# Refining a minibinder against a DUF2795 protein

The target is a DUF2795 domain-containing protein from Streptosporangiaceae.

Target sequence: MSDHAVLDELRQAIDEAFGERDRVSIREVYSHASEHVNLPADLLAHLNELPEGAYNRQEVTEAINDVIRRRGEQESLGLLDSPDSGA

Starting binder: SEVEEEVREYIETIREIFERLERASGESARFIVIILILLLMDFFRYLRDNGYRDISRAREFVDRLARIIRERYPDDDEIRRYFLRLLEEVER

Predicted structure:
């Protein structure tokens, strides 16, 4: 089972939440995440730790990556905005 | 008002996700239950932070979710832990 599939699904949920917008609320992220089946609920749960407000894509991405790093999962799961995706 | 519009957006979003839950099964349904818990925590925080006093719709959603959890996930420790955090948020 590829760990890239989990991150790809999560990236897609984030992309859908933003659509054409520059900023979204955590509500909008959760709404779009509910349309997916392979998302890591524990990572999304930590978005509730963010202050209320609207966030840009980088802020949402870094919030999730910070959780992955704190859990020591960056080697097994990877990080959003991987340099390999930009090559 | 802006607050009333946002409250309506929360209600519509939560209602739509409950509808998705009705058509889901297995791990997909379990995931949707967790998302509903998280979204309701965010909603109650929003209501409190903005002084919005009419929480009857939000409470109805919590009651509905409690029944689903009791019926379908009675032994799920992870869901129970998230739902207890939601109840704490409701009581703030």
């Amino acid at each position: 089972m590829s760990d890239h599939a989990v991150l790809d699904e999560l990236r897609q949920a984030i992309d859908e939440a933003f659509g054409e917008r520059d900023r979204v609320s955590i509500r909008e992220v959760y709404s779009h995440a509910s349309e997916h089946v392979n998302l890591p609920a524990d990572l999304l749960a930590h978005l509730n730790e963010l202050p209320e407000g609207a966030y840009n894509r980088q802020e949402v991405t870094e919030a999730i990556n910070d959780v992955i790093r704190r859990r020591g999962e960056q080697e097994s799961l990877g990080l959003l905005d991987s340099p390999d995706s930009g090559a | 008002s802006e607050v009333e519009e946002e409250v309506r957006e929360y209600i519509e979003t939560i209602r739509e996700i409950f509808e998705r839950l009705e058509r889901a099964s297995g791990e997909s349904a379990r995931f949707i239950v967790i998302i509903l818990i998280l979204l309701l925590m965010d909603f109650f925080r929003y209501l409190r932070d903005n002084g919005y006093r009419d929480i009857s719709r939000a409470r109805e959603f919590v009651d509905r979710l409690a029944r689903i959890i009791r019926e379908r996930y009675p032994d799920d420790d992870e869901i129970r832990r998230y739902f207890l955090r939601l109840l704490e948020e409701v009581e703030r």

None of these binders has been made or tested, so every structure and binding effect is a computed prediction.

Round 1. Binder aspartate 42, on helix 2, changes to arginine. The aspartate only grazes target Arg27 and Asn48. In short, predicted binding is far better. The arginine lies against target Ile26, Tyr30 and Asn48, hydrogen-bonds to the backbone of Leu47, Asn48, Leu50 and Pro51, and forms a salt bridge with Glu52. A long, positive side chain probably suits the carbonyl oxygens exposed where this target helix ends, as well as the nearby acid. This becomes the working design.

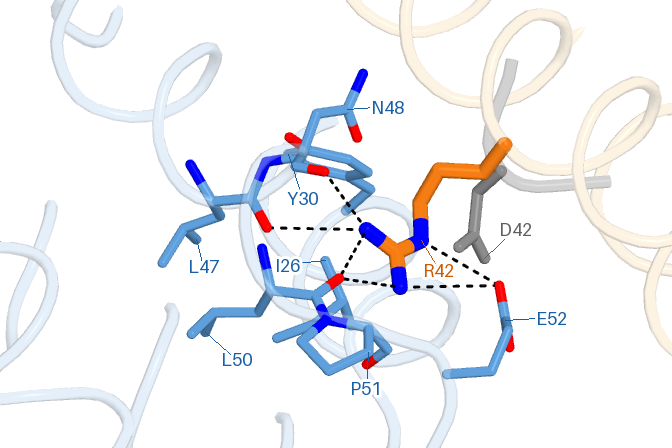
Aspartate 42 (gray) to arginine (orange), with target residues including Ile26, Tyr30, Asn48 and Glu52 in blue. Only one of the repeated predictions is pictured each time, with dashes for its possible hydrogen bonds; some don't hold up in repeat predictions, and the text doesn't count them.

Round 2. On binder helix 4, tyrosine 82 changes to histidine. The tyrosine hydrogen-bonds to the target's Asp42 and rests against its Ala45. Next to the working design, the variant is predicted to bind about equally well. Histidine scarcely reaches either residue, suggesting that these contacts add little. Tyr82 stays.

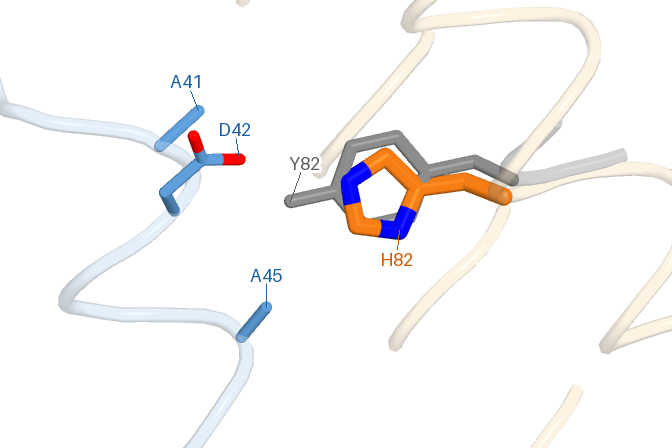
Tyrosine 82 to histidine, with target Ala41, Asp42 and Ala45.

Round 3. Binder arginine 42, which links the target's backbone, Tyr30 and Glu52, changes to histidine. Computed affinity turns out far lower. Histidine still touches target Ile26 and Asn48 and hydrogen-bonds to Glu52 and the Leu50 backbone, but the salt bridge, Tyr30 contact and other backbone bonds disappear. It is probably too short and too weakly charged, and Arg42 remains.

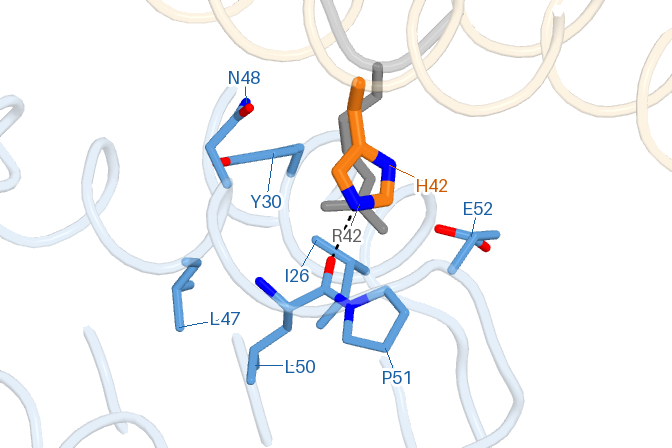
Arginine 42 to histidine, with target Ile26, Asn48, Leu50 and Glu52.

Round 4. Serine 28 on binder helix 2, just within reach of target Val37, changes to asparagine. The likely result is no real change in binding. Asparagine sits more closely against Val37, but a polar amide presumably gains little from a hydrophobic neighbor. Ser28 is kept.

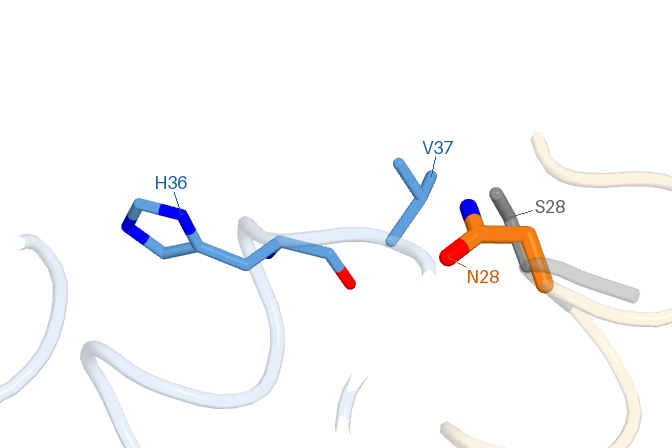
Serine 28 to asparagine, with target His36 and Val37.

Round 5. Isoleucine 32 on binder helix 2, which brushes target Ser34, changes to valine. The variant is expected to bind about as well as the working design. Valine makes the same faint contact, so the extra carbon seems unimportant. The change is not adopted.

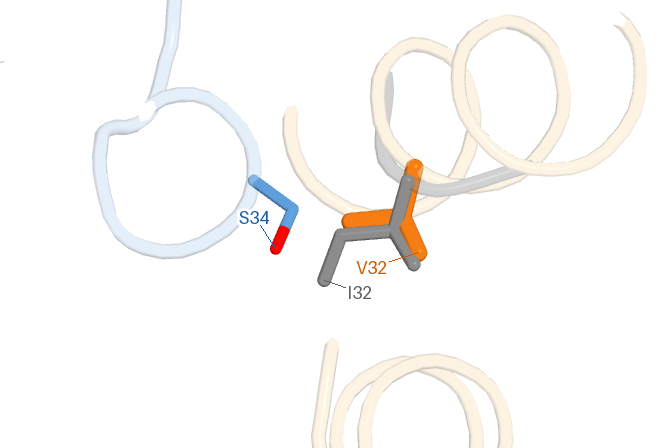
Isoleucine 32 to valine, with target Ser34.

Round 6. On binder helix 1, glutamate 9 changes to alanine. The glutamate lies along target Arg27 and forms a salt bridge with it. Predicted affinity is essentially unchanged. Alanine hardly meets Arg27, and the bridge may be dispensable because binder Glu6 also pairs with that arginine. Glu9 stays.

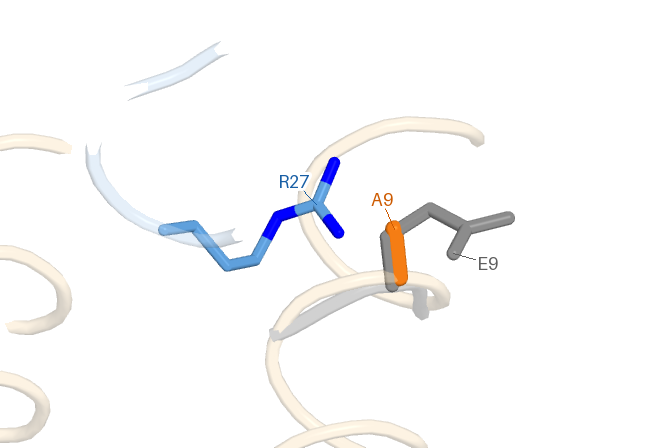
Glutamate 9 to alanine, with target Arg27.

Round 7. Phenylalanine 31 on binder helix 2 changes to isoleucine. The ring sits among target Ala33, Leu39, Ala41 and Leu44. The verdict is better predicted binding. Isoleucine contacts target Val37 instead, while binder Ile35 gains target Ala33 and Leu44, and binder Leu38 also reaches Leu44. Removing the ring may let these neighbors settle onto the hydrophobic surface. Ile31 joins Arg42 in the working design.

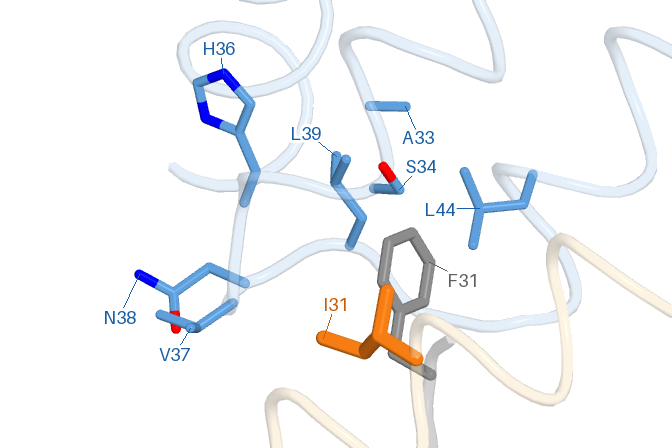
Phenylalanine 31 to isoleucine, with target Ala33, Val37, Leu39 and Leu44.

Round 8. Glutamate 27 on binder helix 2, in glancing contact with target Val37, changes to lysine. Compared with the working design, modelled binding is about the same. Lysine only skims target Val37 and Asn38, so charge probably matters little at this edge. Glu27 is retained.

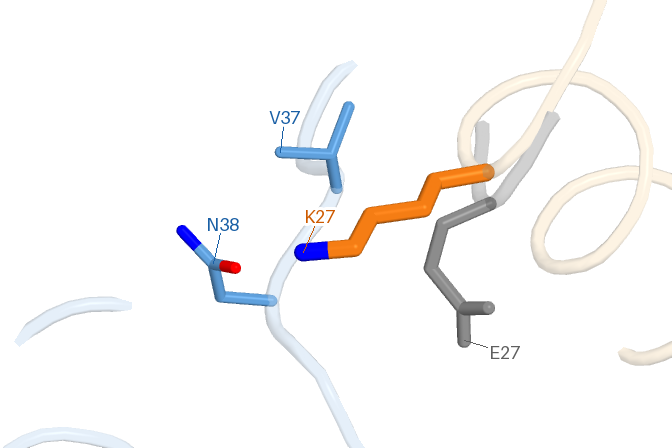
Glutamate 27 to lysine, with target Val37 and Asn38.

Round 9. Binder arginine 42 changes to proline. In the working design, the arginine touches target Ile26, Tyr30 and Asn48, bonds to the Leu47 and Leu50 backbone, and pairs with Glu52. Predicted affinity comes out far lower. Proline is left with faint contacts to target Asn48 and Glu52. It cannot donate hydrogen bonds and may also distort helix 2, so the change is dropped.

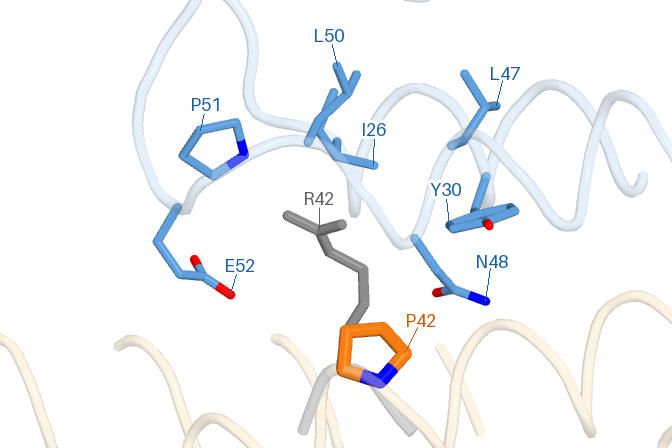
Arginine 42 to proline, with target Leu47, Asn48, Leu50 and Glu52.

Round 10. Tyrosine 46 on binder helix 2, resting against target Glu52, changes to phenylalanine. In brief, the prediction is little or no change in binding. Phenylalanine preserves the contact, which suggests the hydroxyl is unnecessary. Tyr46 stays.

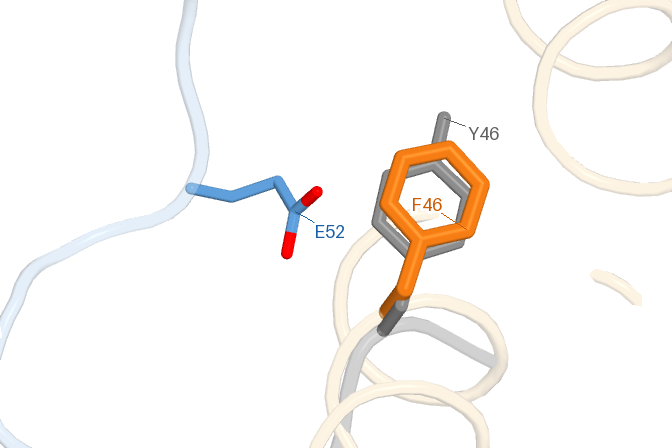
Tyrosine 46 to phenylalanine, with target Glu52.

Round 11. Leucine 38 on binder helix 2 changes to phenylalanine. The leucine nestles among target Tyr30, Leu44, Ala45 and Asn48, and its backbone hydrogen-bonds to Asn48. The variant is predicted to roughly match the working design. The ring loses that bond but touches the same residues, so there appears to be room for a larger hydrophobic group. Leu38 is kept.

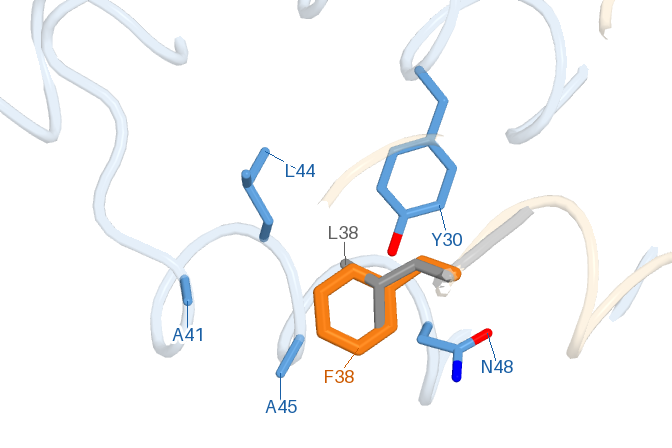
Leucine 38 to phenylalanine, with target Tyr30, Leu44, Ala45 and Asn48.

Round 12. Binder glutamate 9, a salt-bridge partner of target Arg27, changes to glycine. Computed affinity turns out about the same. Only a hydrogen bond from the glycine backbone links it to Arg27, again implying that this side chain is optional. The working design is unaltered.

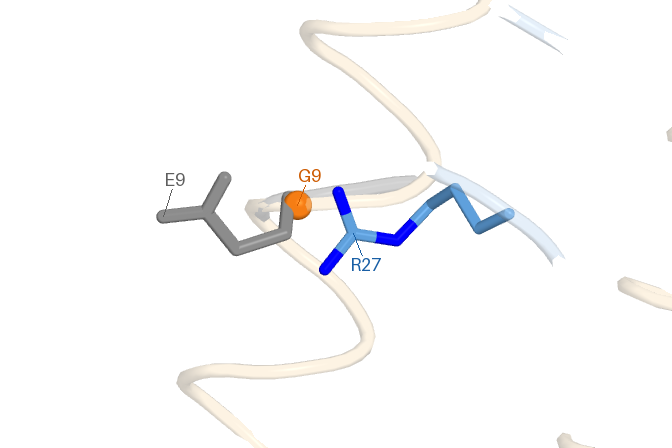
Glutamate 9 to glycine, with target Arg27.

Round 13. Binder leucine 38, in contact with target Tyr30, Leu44, Ala45 and Asn48, changes to valine. The expected result is far worse binding. Valine no longer reaches Leu44, and binder Ile31 loses target Val37. The backbone bond to Asn48 also goes, but phenylalanine loses it without penalty, so shorter reach or valine's poorer fit to a helix is the likelier cause. Leu38 remains.

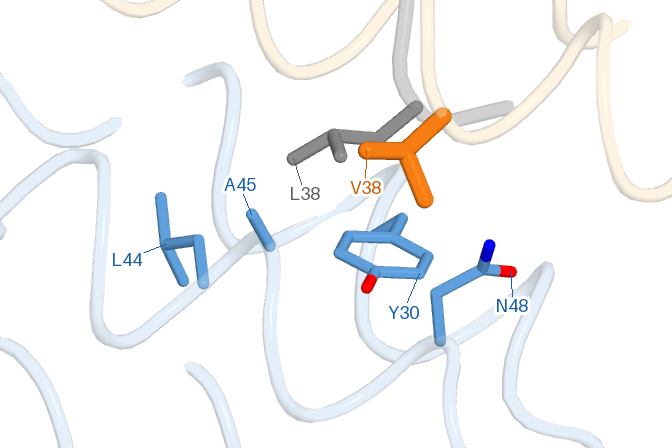
Leucine 38 to valine, with target Tyr30, Leu44, Ala45 and Asn48.

Round 14. Binder arginine 42, bonded to target Glu52 and the Leu47 and Leu50 backbone, changes to tyrosine. Next to the working design, this variant is predicted to bind far worse. Tyrosine touches target Ile26, Asn48 and Glu52 and hydrogen-bonds to the Leu50 and Pro51 backbone. A neutral donor apparently cannot replace the charged group, and Arg42 stays.

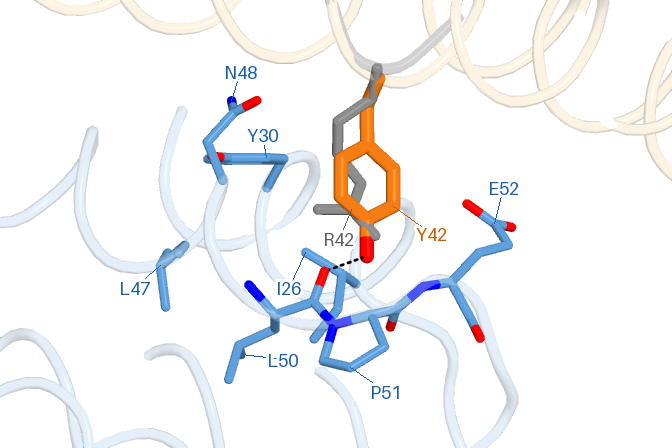
Arginine 42 to tyrosine, with target Ile26, Leu50, Pro51 and Glu52.

Round 15. Binder glutamate 9, lying against target Arg27 and paired with its charge, changes to valine. Modelled affinity holds about level. Valine keeps the contact without the salt bridge, and binder Thr13 loses its hydrogen bond to Arg27. Neither interaction seems essential. The change is not carried forward.

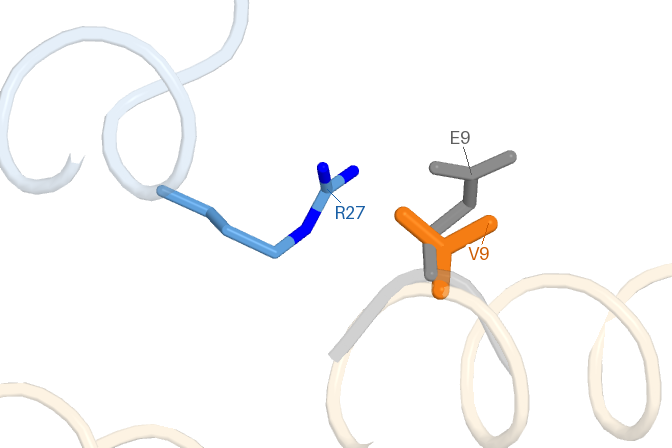
Glutamate 9 to valine, with target Arg27.

Round 16. Leucine 39 on binder helix 2, seated against target Arg27 and Tyr30, changes to phenylalanine. In short, predicted binding is far worse. The ring keeps both partners, but binder Thr13 separates from target Arg27, and binder Tyr10 loses its packing against target Glu52. The added bulk may push helix 1 out of place. Leu39 is retained.

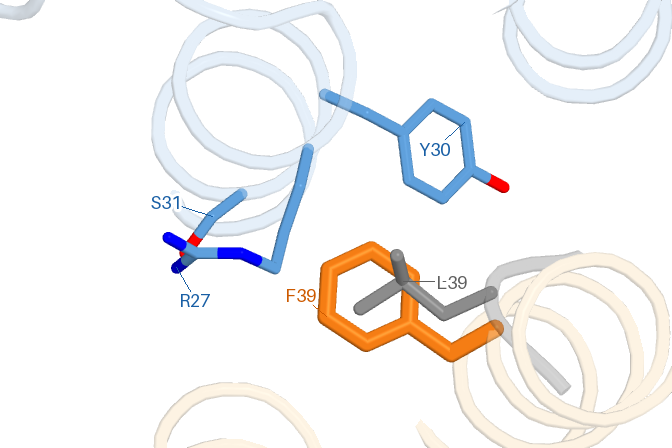
Leucine 39 to phenylalanine, with target Arg27, Tyr30 and Ser31.

Round 17. Binder arginine 42 changes to phenylalanine. Besides its polar bonds, the arginine lies against target Ile26, Tyr30 and Asn48. Computed affinity ends up far lower. Phenylalanine touches those same residues but forms neither backbone bonds nor a salt bridge, suggesting that filling the space is insufficient. Arg42 is kept.

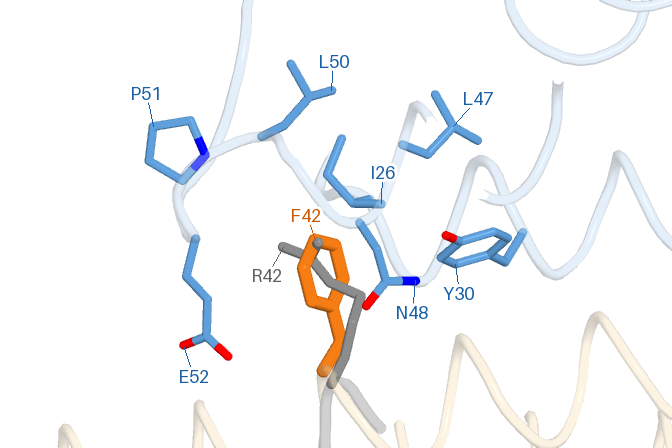
Arginine 42 to phenylalanine, with target Ile26, Tyr30, Asn48 and Glu52.

Round 18. Tyrosine 10 on binder helix 1 changes to alanine. The tyrosine spans target Arg27 and Glu52, hydrogen-bonding to the latter. The variant is expected to bind far worse than the working design. Alanine loses Glu52 and hardly reaches Arg27, while binder Arg42 trades its backbone bond with target Leu47 for one with Asn48. The tyrosine may both grip the target and help position Arg42, and it stays.

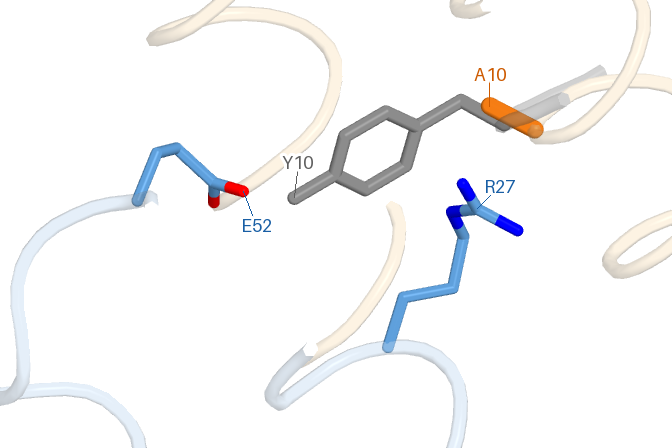
Tyrosine 10 to alanine, with target Arg27 and Glu52.

The best design overall carries aspartate 42 to arginine and phenylalanine 31 to isoleucine. Its interface is modelled with confidence, and it is predicted to bind far better than the starting binder.

Final binder: SEVEEEVREYIETIREIFERLERASGESARIIVIILILLLMRFFRYLRDNGYRDISRAREFVDRLARIIRERYPDDDEIRRYFLRLLEEVER

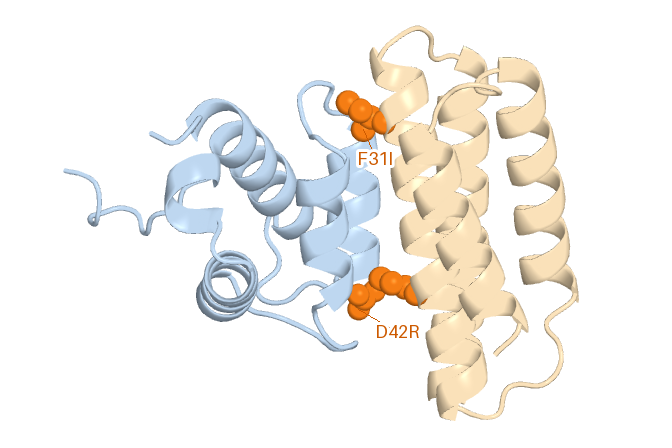
The final complex, with the target pale blue, the binder pale orange and the changed side chains as orange spheres.

For this target, the predictions favor arginine at binder position 42, reaching target Glu52 and the backbone around Leu47 and Leu50. Aspartate, histidine, proline, tyrosine and phenylalanine all fare far worse there. On helix 1, they favor keeping binder Tyr10 across target Arg27 and Glu52 over trimming it to alanine.

Along binder helix 2, they favor carefully sized hydrophobic side chains. Position 31 does better with isoleucine than phenylalanine, position 38 takes leucine or phenylalanine reaching target Leu44, and position 39 suits leucine against target Arg27 and Tyr30. Valine at 38 and phenylalanine at 39 are best avoided. Binder positions 9, 27, 28, 32, 46 and 82 tolerate the changes tried, with no clear predicted gain.